Biochemist: What surface does this 91-residue minibinder cover on its target, a thioesterase domain-containing protein from Burkholderiales?

Target: MKTDPILFDDFQPGVSMGEYEEVYDAQQARRWQSIFGSTAQEGANAAPEAASMAVVAMMRAYLHVVAPRPPGNVHARQQLQMHALPRLGESMRIAVTCAGKELRRERRYVDLRVRATGEGGRALFEGLLSLIWAA

Starting binder: MSQKEQMRKIVKRMKKILKKVNFDKKQQKLLNKLHKKINELEKDLVEEEVSDEELLEKFADVFNLFFQVLVGGGMDFDEIEEFFEEEEEEE

In silico complex, binder last:
């Protein structure tokens, strides 16, 4: 975290870059609701909120694990596959791996795989972040 | 509140947020795609034959793209958290 920014040459395809953990807790739920509006008071009726939290957690995992970053990175594409929704109070463990990189027409393409599990190892979601790296 | 009503409310808030944020010209293609996906979801929300499961899948895709546009627009992680923690000021 106190090192120089991660450069394109530093990415190693197939190599884990780290893990990130957060809890989908009541504070996050209240924060989400202050932005998007109150939904139901029960987790079962909050499926859109839970799906949103998976997206947020995926991006936080990227931002935390792949740091520091040079300015000017571009998010070209972001794919998400949900296997299960996180539940209120559930701890989510999210692993970030470099899936590949390619220099094409002076653009530095990087693919990162994000894989999240919940309590008891239940599969939650997987993501593929396709970035254009600035340096 | 029904799941459809929840989604409609959330989509309205997404659209308000998108009007307040300045976007990089490089993100215009993603922004156009997002607006298209929002329109498609809004149409499906009034259809009685679209299942709640299918709607949730489409909603997740829309929210995924929405958040991608925000991050791709140059917002760092702290700015994103502050944005989601702030209440909108109203007259």
């Amino acid at each position: 975290m106190k090192t120089d920014p991660i450069l394109f040459d530093d990415f190693q395809p197939g190599v884990s870059m780290g893990e990130y953990e957060e809890v989908y807790d009541a504070q996050q739920a209240r924060r989400w609701q202050s932005i998007f509006g109150s939904t139901a008071q029960e987790g079962a009726n909050a499926a859109p909120e839970a799906a949103s939290m998976a997206v947020v957690a995926m991006m936080r995992a990227y931002l935390h694990v792949v740091a520091p970053r040079p300015p000017g990175n571009v998010h070209a594409r972001q794919q998400l596959q949900m296997h299960a929704l996180p539940r209120l109070g559930e701890s989510m463990r999210i692993a970030v791996t470099c899936a590949g990189k390619e220099l094409r027409r002076e653009r530095r393409y990087v693919d990162l795989r994000v894989r999240a599990t919940g309590e008891g190892g239940r599969a939650l979601f997987e993501g593929l972040l396709s970035l254009i790296w600035a340096a | 509140m029904s799941q459809k009503e929840q989604m409609r409310k959330i989509v309205k808030r997404m659209k308000k947020i998108l009007k307040k944020v300045n976007f990089d010209k490089k993100q215009q293609k993603l922004l156009n795609k997002l607006h298209k996906k929002i329109n498609e979801l809004e149409k499906d929300l009034v259809e009685e034959e679209v299942s709640d499961e299918e709607l949730l899948e489409k909603f997740a895709d829309v929210f995924n793209l929405f958040f991608q546009v925000l991050v791709g627009g140059g917002m760092d992680f702290d700015e994103i958290e502050e944005f989601f923690e702030e209440e909108e000021e109203e007259e």

Structural biologist: A largely nonpolar helical patch, including the target's Ile35, Phe36, Pro48, Val55 and Met59, bordered by arginines and a strand carrying Gln78. All structures and outcomes here are model predictions, unchecked by experiment.

Biochemist: The starting design is our initial running best. In step 1, do I17V and L56E make a better or worse predicted binder?

Structural biologist: Far worse, with no reliable placement. Binder Ile17 only grazed the target, but Leu56 lay against target Ala47 and Leu85, where a charge probably fits poorly.

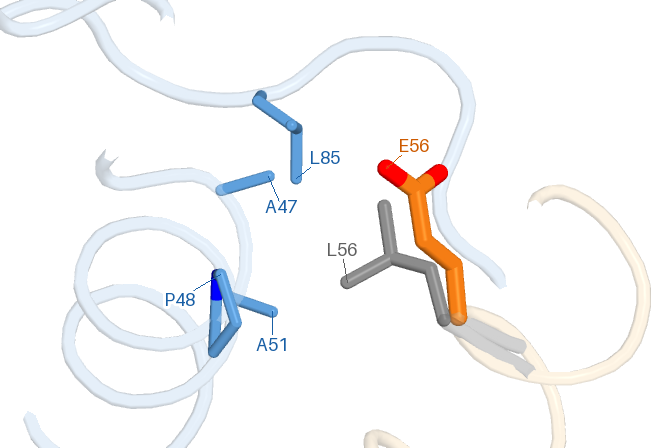
L56E near target Ala47 and Leu85, with the old side chain gray, the new one orange and target residues blue. The close-ups each come from a single predicted structure, whose polar contacts are dashed; the text counts only contacts that most of the models share.

Biochemist: If the binder carried I10Q and Q68Y, would predicted binding strengthen?

Structural biologist: No, it would weaken greatly, leaving the pose uncertain. Binder Ile10 nestled among target Trp32, Phe36 and Pro48, plausibly too greasy for glutamine. Binder Gln68 touched target Arg77 and Gln78, so either replacement could be responsible.

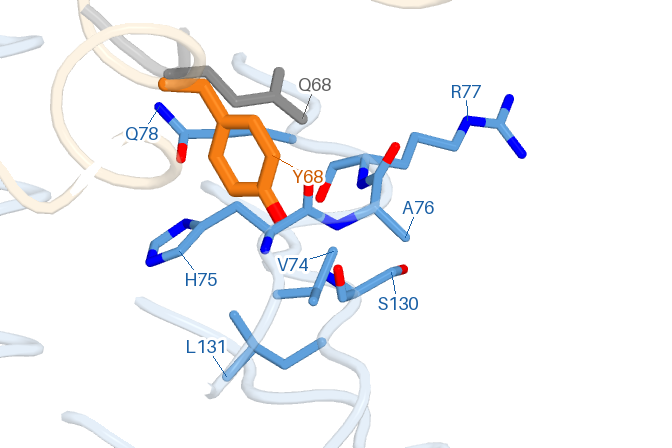
Q68Y beside target Arg77 and Gln78.

Biochemist: Suppose we swap in R13K, F63H and Q68R. A predicted upgrade?

Structural biologist: No, a steep downgrade, without a dependable pose. Binder Arg13 hydrogen-bonded to target Ile35's backbone, and binder Phe63 covered target Phe36, Ser52 and Val55. Histidine may be too polar there, and binder Arg68 might repel target Arg77.

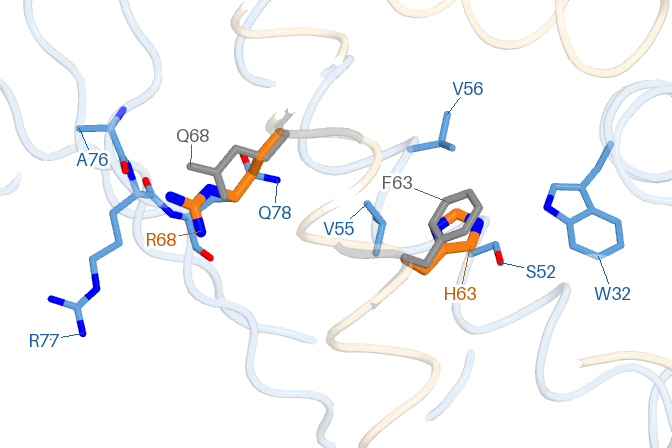
F63H and Q68R near target Ser52, Val55 and Arg77.

Biochemist: True or false: with Q3R and A60V, predicted binding is looser than the running best's.

Structural biologist: False; it is roughly equal, so neither is kept. Binder position 3 loses target Pro48, while the larger Val60 reaches target Met82. The binder's fourth helix also trades a salt bridge to target Arg60 for one to Arg31.

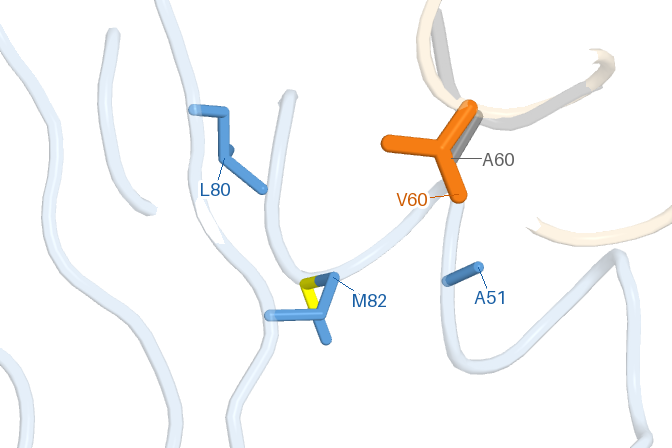
A60V near target Ala51, Leu80 and Met82.

Biochemist: How do you assess Q6D, K9Y and F59I in step 5?

Structural biologist: A far worse predicted binder, which the model cannot place confidently. Binder Gln6 and Phe59 both touched target Pro48, and binder Lys9 hydrogen-bonded to target Ser38's backbone. Any of those could be the costly loss.

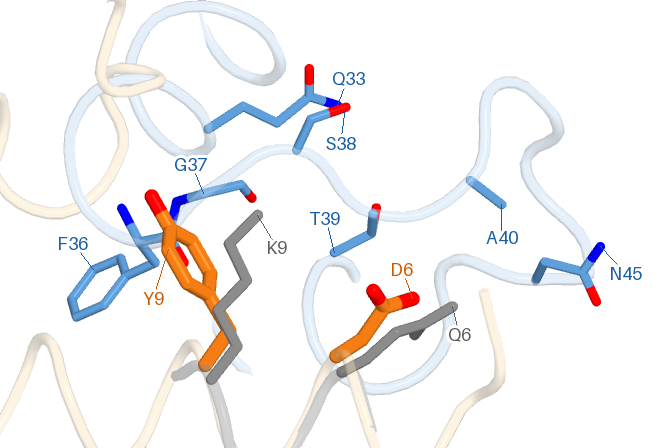
Q6D and K9Y near target Ser38, Thr39 and Asn45.

Biochemist: Would F59L with F84E strengthen predicted binding?

Structural biologist: No, it would weaken. Binder Leu59 still meets target Pro48, and binder Glu84 keeps target Ile35, adding a hydrogen bond to its backbone. But the pose shifts, and binder Glu81 loses its salt bridge to target Arg60. Perhaps the lost rings helped seat the binder.

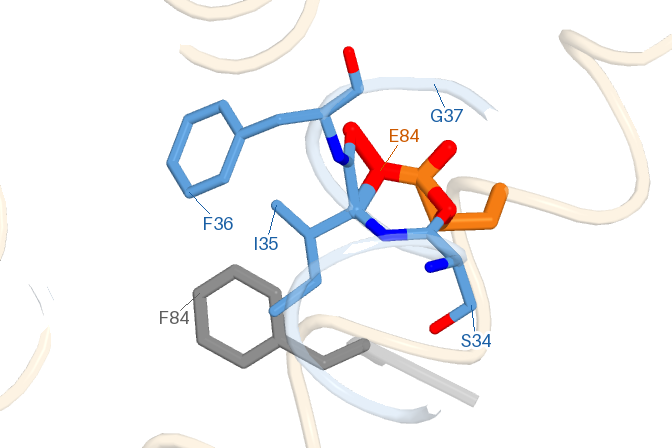
F84E beside target Ser34 and Ile35.

Biochemist: Suppose I10W and Q68L go in. An upgrade in the model?

Structural biologist: No, a large downgrade, with no trustworthy pose. Tryptophan may crowd binder Ile10's niche by target Trp32 and Phe36, while leucine puts a nonpolar group beside target Arg77 and Gln78.

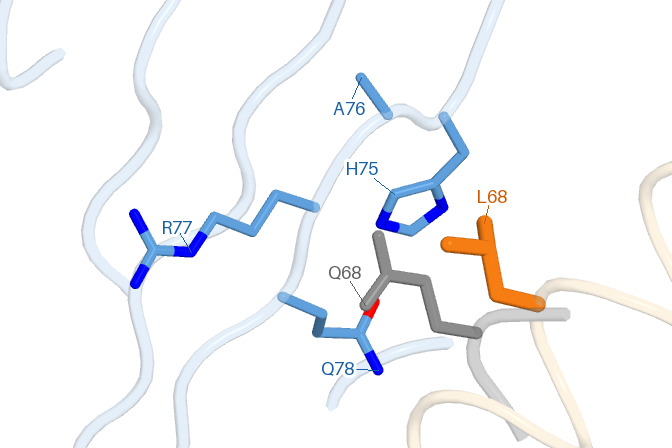
Q68L beside target Arg77 and Gln78.

Biochemist: True or false: Q6R, K9T and K26F loosen predicted binding.

Structural biologist: True. Binder Arg6 gains a salt bridge to target Glu49, but the short Thr9 merely brushes the target loop whose backbone Lys9 bonded, which may outweigh it. Binder position 26 has no stable target contact either way.

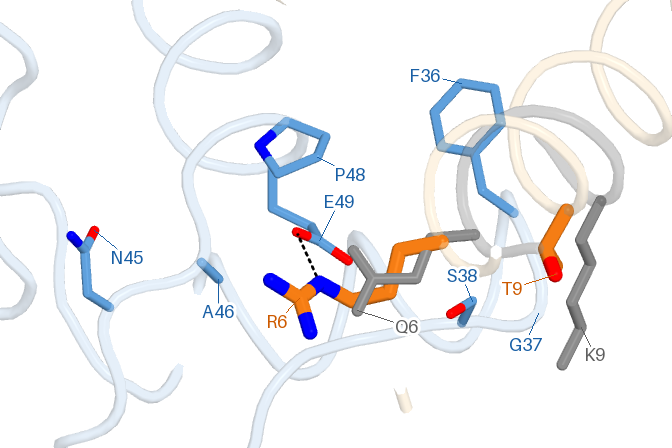
Q6R and K9T near target Ser38 and Glu49.

Biochemist: Is the binder predicted to be better or worse with R13K and V71T?

Structural biologist: Neither; it stays comparable, and the start remains the running best. Binder Lys13 touches target Ile35 and Phe36 without arginine's hydrogen bond, binder Thr71 lets go of target Met59, and the pose moves. The contacts don't explain this tolerance, but it suggests R13K was not step 3's main problem.

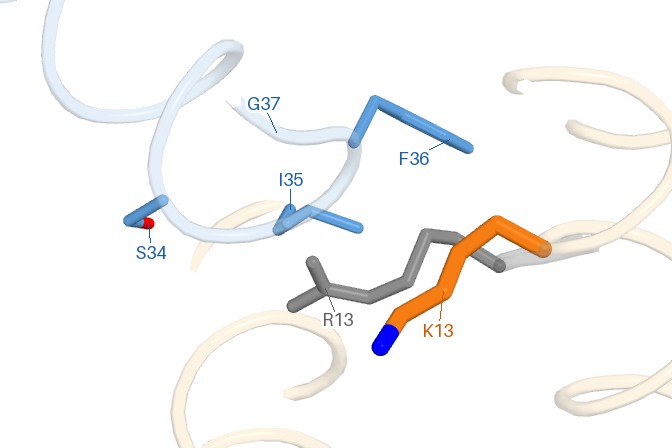
R13K beside target Ile35 and Phe36.

Biochemist: With F59Y and F77L in step 10, would predicted binding get stronger?

Structural biologist: Yes, and this becomes the running best. Binder Tyr59 keeps a ring on target Pro48, adds Ala51, and can offer its hydroxyl to target Ser52, forming a hydrogen bond. Binder position 77 moves from target Arg60 and Leu63 to the nonpolar Ile35 and Val56. Both could help.

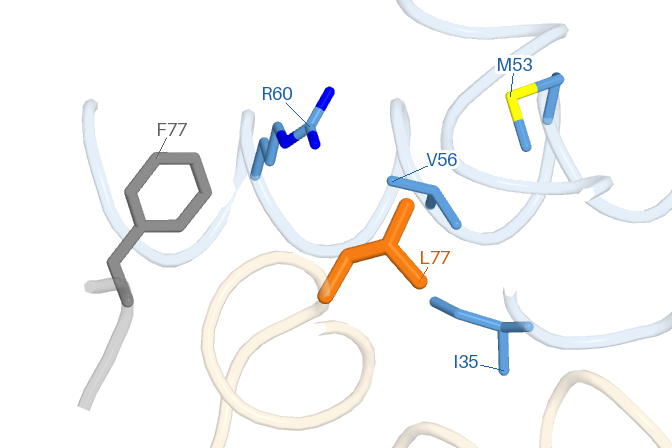
F77L among target Ile35, Val56 and Arg60.

Biochemist: Suppose we add R13V and F63L. Is an upgrade expected?

Structural biologist: No, a major downgrade. Binder Val13 cannot hydrogen-bond to target Ile35 as arginine did. Binder Leu63 keeps target Ser52 and Val55 but loses Phe36, as do binder Ile17 and Phe66. The packing around that target ring seems to unravel.

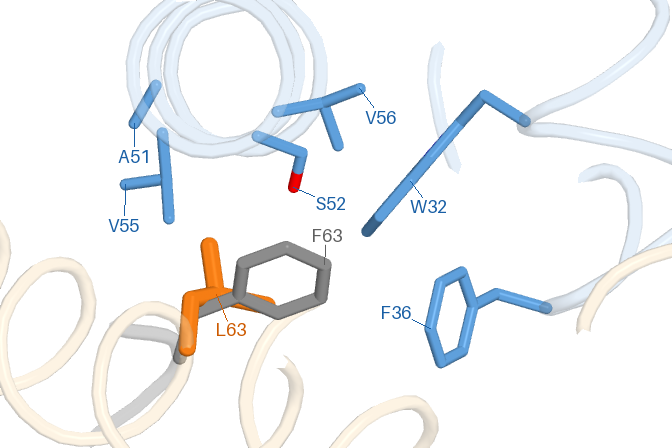
F63L near target Phe36, Ser52 and Val55.

Biochemist: True or false: the K9R, Y59H variant is predicted to bind less tightly.

Structural biologist: True, much less, and its placement is unresolved. Binder Lys9 has no lasting contact in the running best, so I suspect the smaller His59, which may not span target Pro48 and Ser52 as tyrosine does.

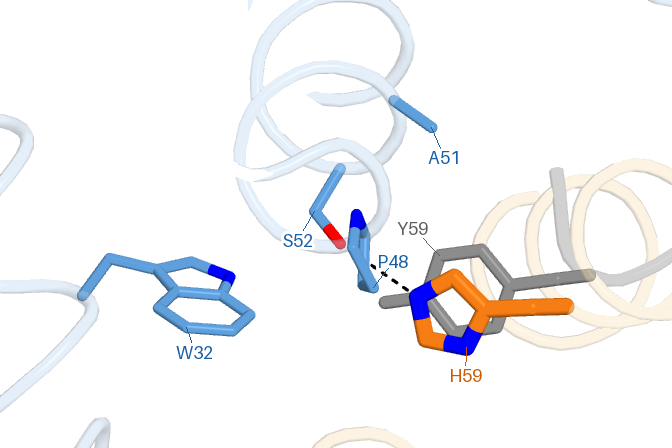
Y59H near target Pro48, Ala51 and Ser52.

Biochemist: What is your assessment of N64D and Q68K?

Structural biologist: A much worse predicted binder, with no settled pose. Binder Asn64 and Gln68 both lay against target Gln78, and Gln68 hydrogen-bonded to target His75. Charges may suit this strand less well than neutral amides, which both donate and accept hydrogen bonds.

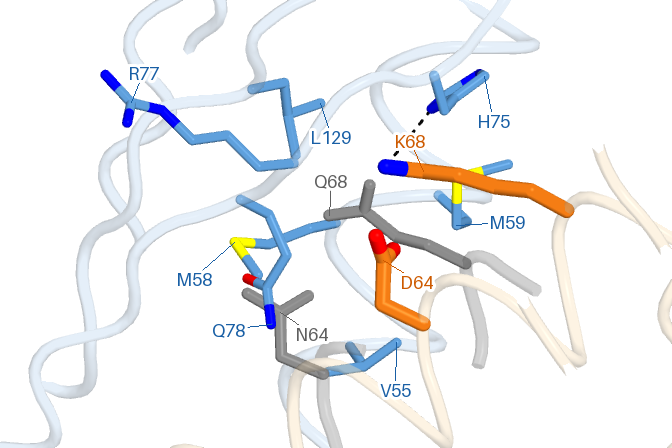
N64D and Q68K near target His75 and Gln78.

Biochemist: If it carried Q3F, K9R and A60V, would the model expect stronger binding?

Structural biologist: Yes, and all are carried forward. Binder Phe3 replaces glutamine on target Pro48, a natural partner for an aromatic ring. Binder Arg9 reaches target Gly37, while Val60, like the alanine, makes only glancing contact. Credit can't be divided, though Arg9's presence here strengthens the suspicion against Y59H.

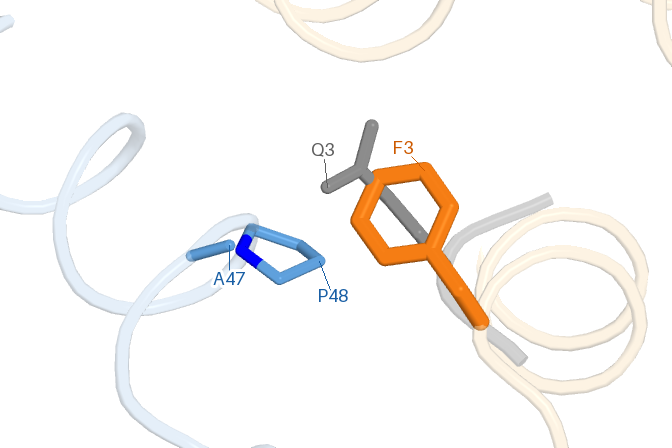
Q3F beside target Ala47 and Pro48.

Biochemist: Suppose V71H and D78K come in at step 15. A predicted upgrade?

Structural biologist: Yes, giving a new running best. Binder His71 extends valine's contact with target Met59 to Leu63, and binder Met14 now meets target Phe36. Yet binder Lys78 turns a salt bridge with target Arg31 into a like-charge encounter, so the gain may come despite it.

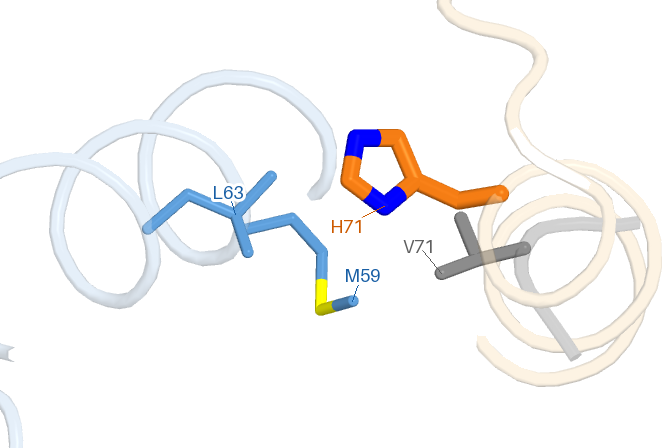
V71H beside target Met59 and Leu63.

Biochemist: True or false: R9T with Y59D weakens predicted binding.

Structural biologist: True, severely, and no convincing pose emerges. Binder Arg9 hydrogen-bonded to the backbone of target Phe36 and Ser38, probably beyond threonine's reach. Binder Asp59 offers a charge where a ring covered target Pro48.

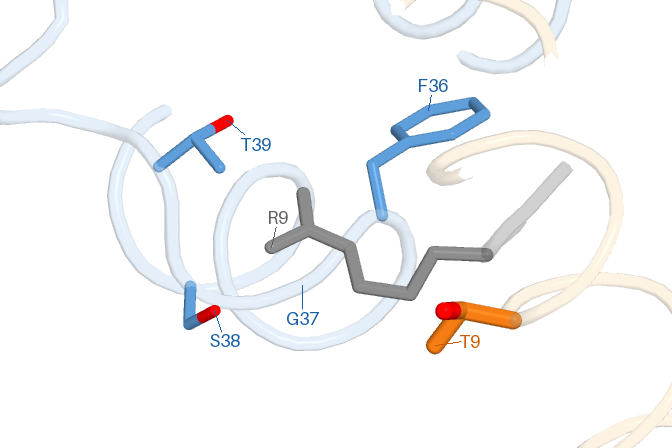
R9T near target Phe36, Gly37 and Ser38.

Biochemist: Do Q6I and F84I make the predicted binder better or worse?

Structural biologist: Better, so both stay. Binder Ile6 gives up a hydrogen bond to target Asn45's backbone but remains against that residue. Binder Ile84 meets target Ile35, which Phe84 no longer held steadily, and binder Met7 gains target Pro48. Added nonpolar packing may explain it.

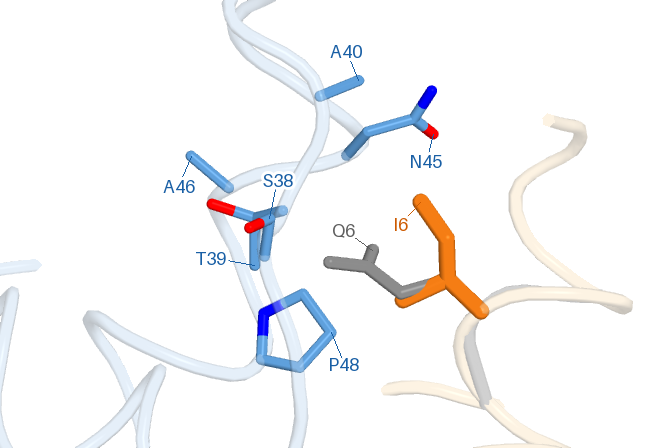
Q6I near target Thr39, Asn45 and Pro48.

Biochemist: Which design is best overall?

Structural biologist: That one, predicted to bind far better than the start, with a confidently modelled interface. It combines the replacements from steps 10, 14, 15 and 17.

Final binder: MSFKEIMRRIVKRMKKILKKVNFDKKQQKLLNKLHKKINELEKDLVEEEVSDEELLEKYVDVFNLFFQVLHGGGMDLKEIEEFIEEEEEEE

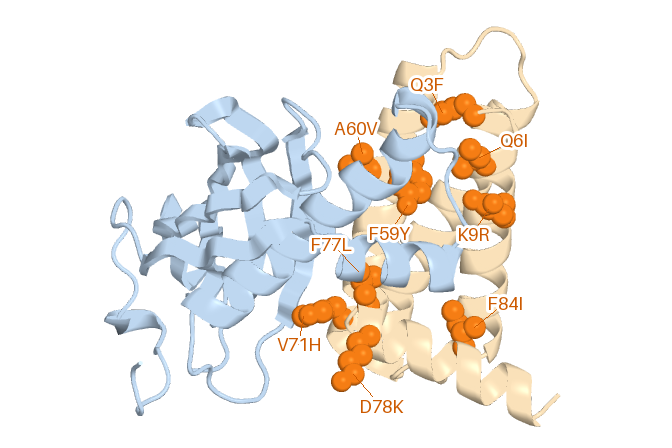
The final complex, with the target pale blue, the binder pale orange and side chains changed from the start as orange spheres.

Biochemist: So what does this target want?

Structural biologist: Replacements always came in groups, so individual preferences are inferences. The predictions favor a nonpolar core around target Phe36, Pro48 and Val55, supplied by binder Ile10, Phe63, Phe66 and Phe67, with Tyr59 adding a hydrogen bond to target Ser52. At the edges, they favor binder Phe3 on target Pro48, His71 by target Met59, and Leu77 and Ile84 on target Ile35.

For polar contacts, they favor long, basic side chains at binder positions 9 and 13, facing the target backbone from Ile35 to Ser38, and neutral amides at 64 and 68 against target Gln78. They argue against a charge at binder position 56, a polar or oversized residue at 10, shortening 9 or 13 to threonine or valine, and giving up the six-membered ring at 59 or 63.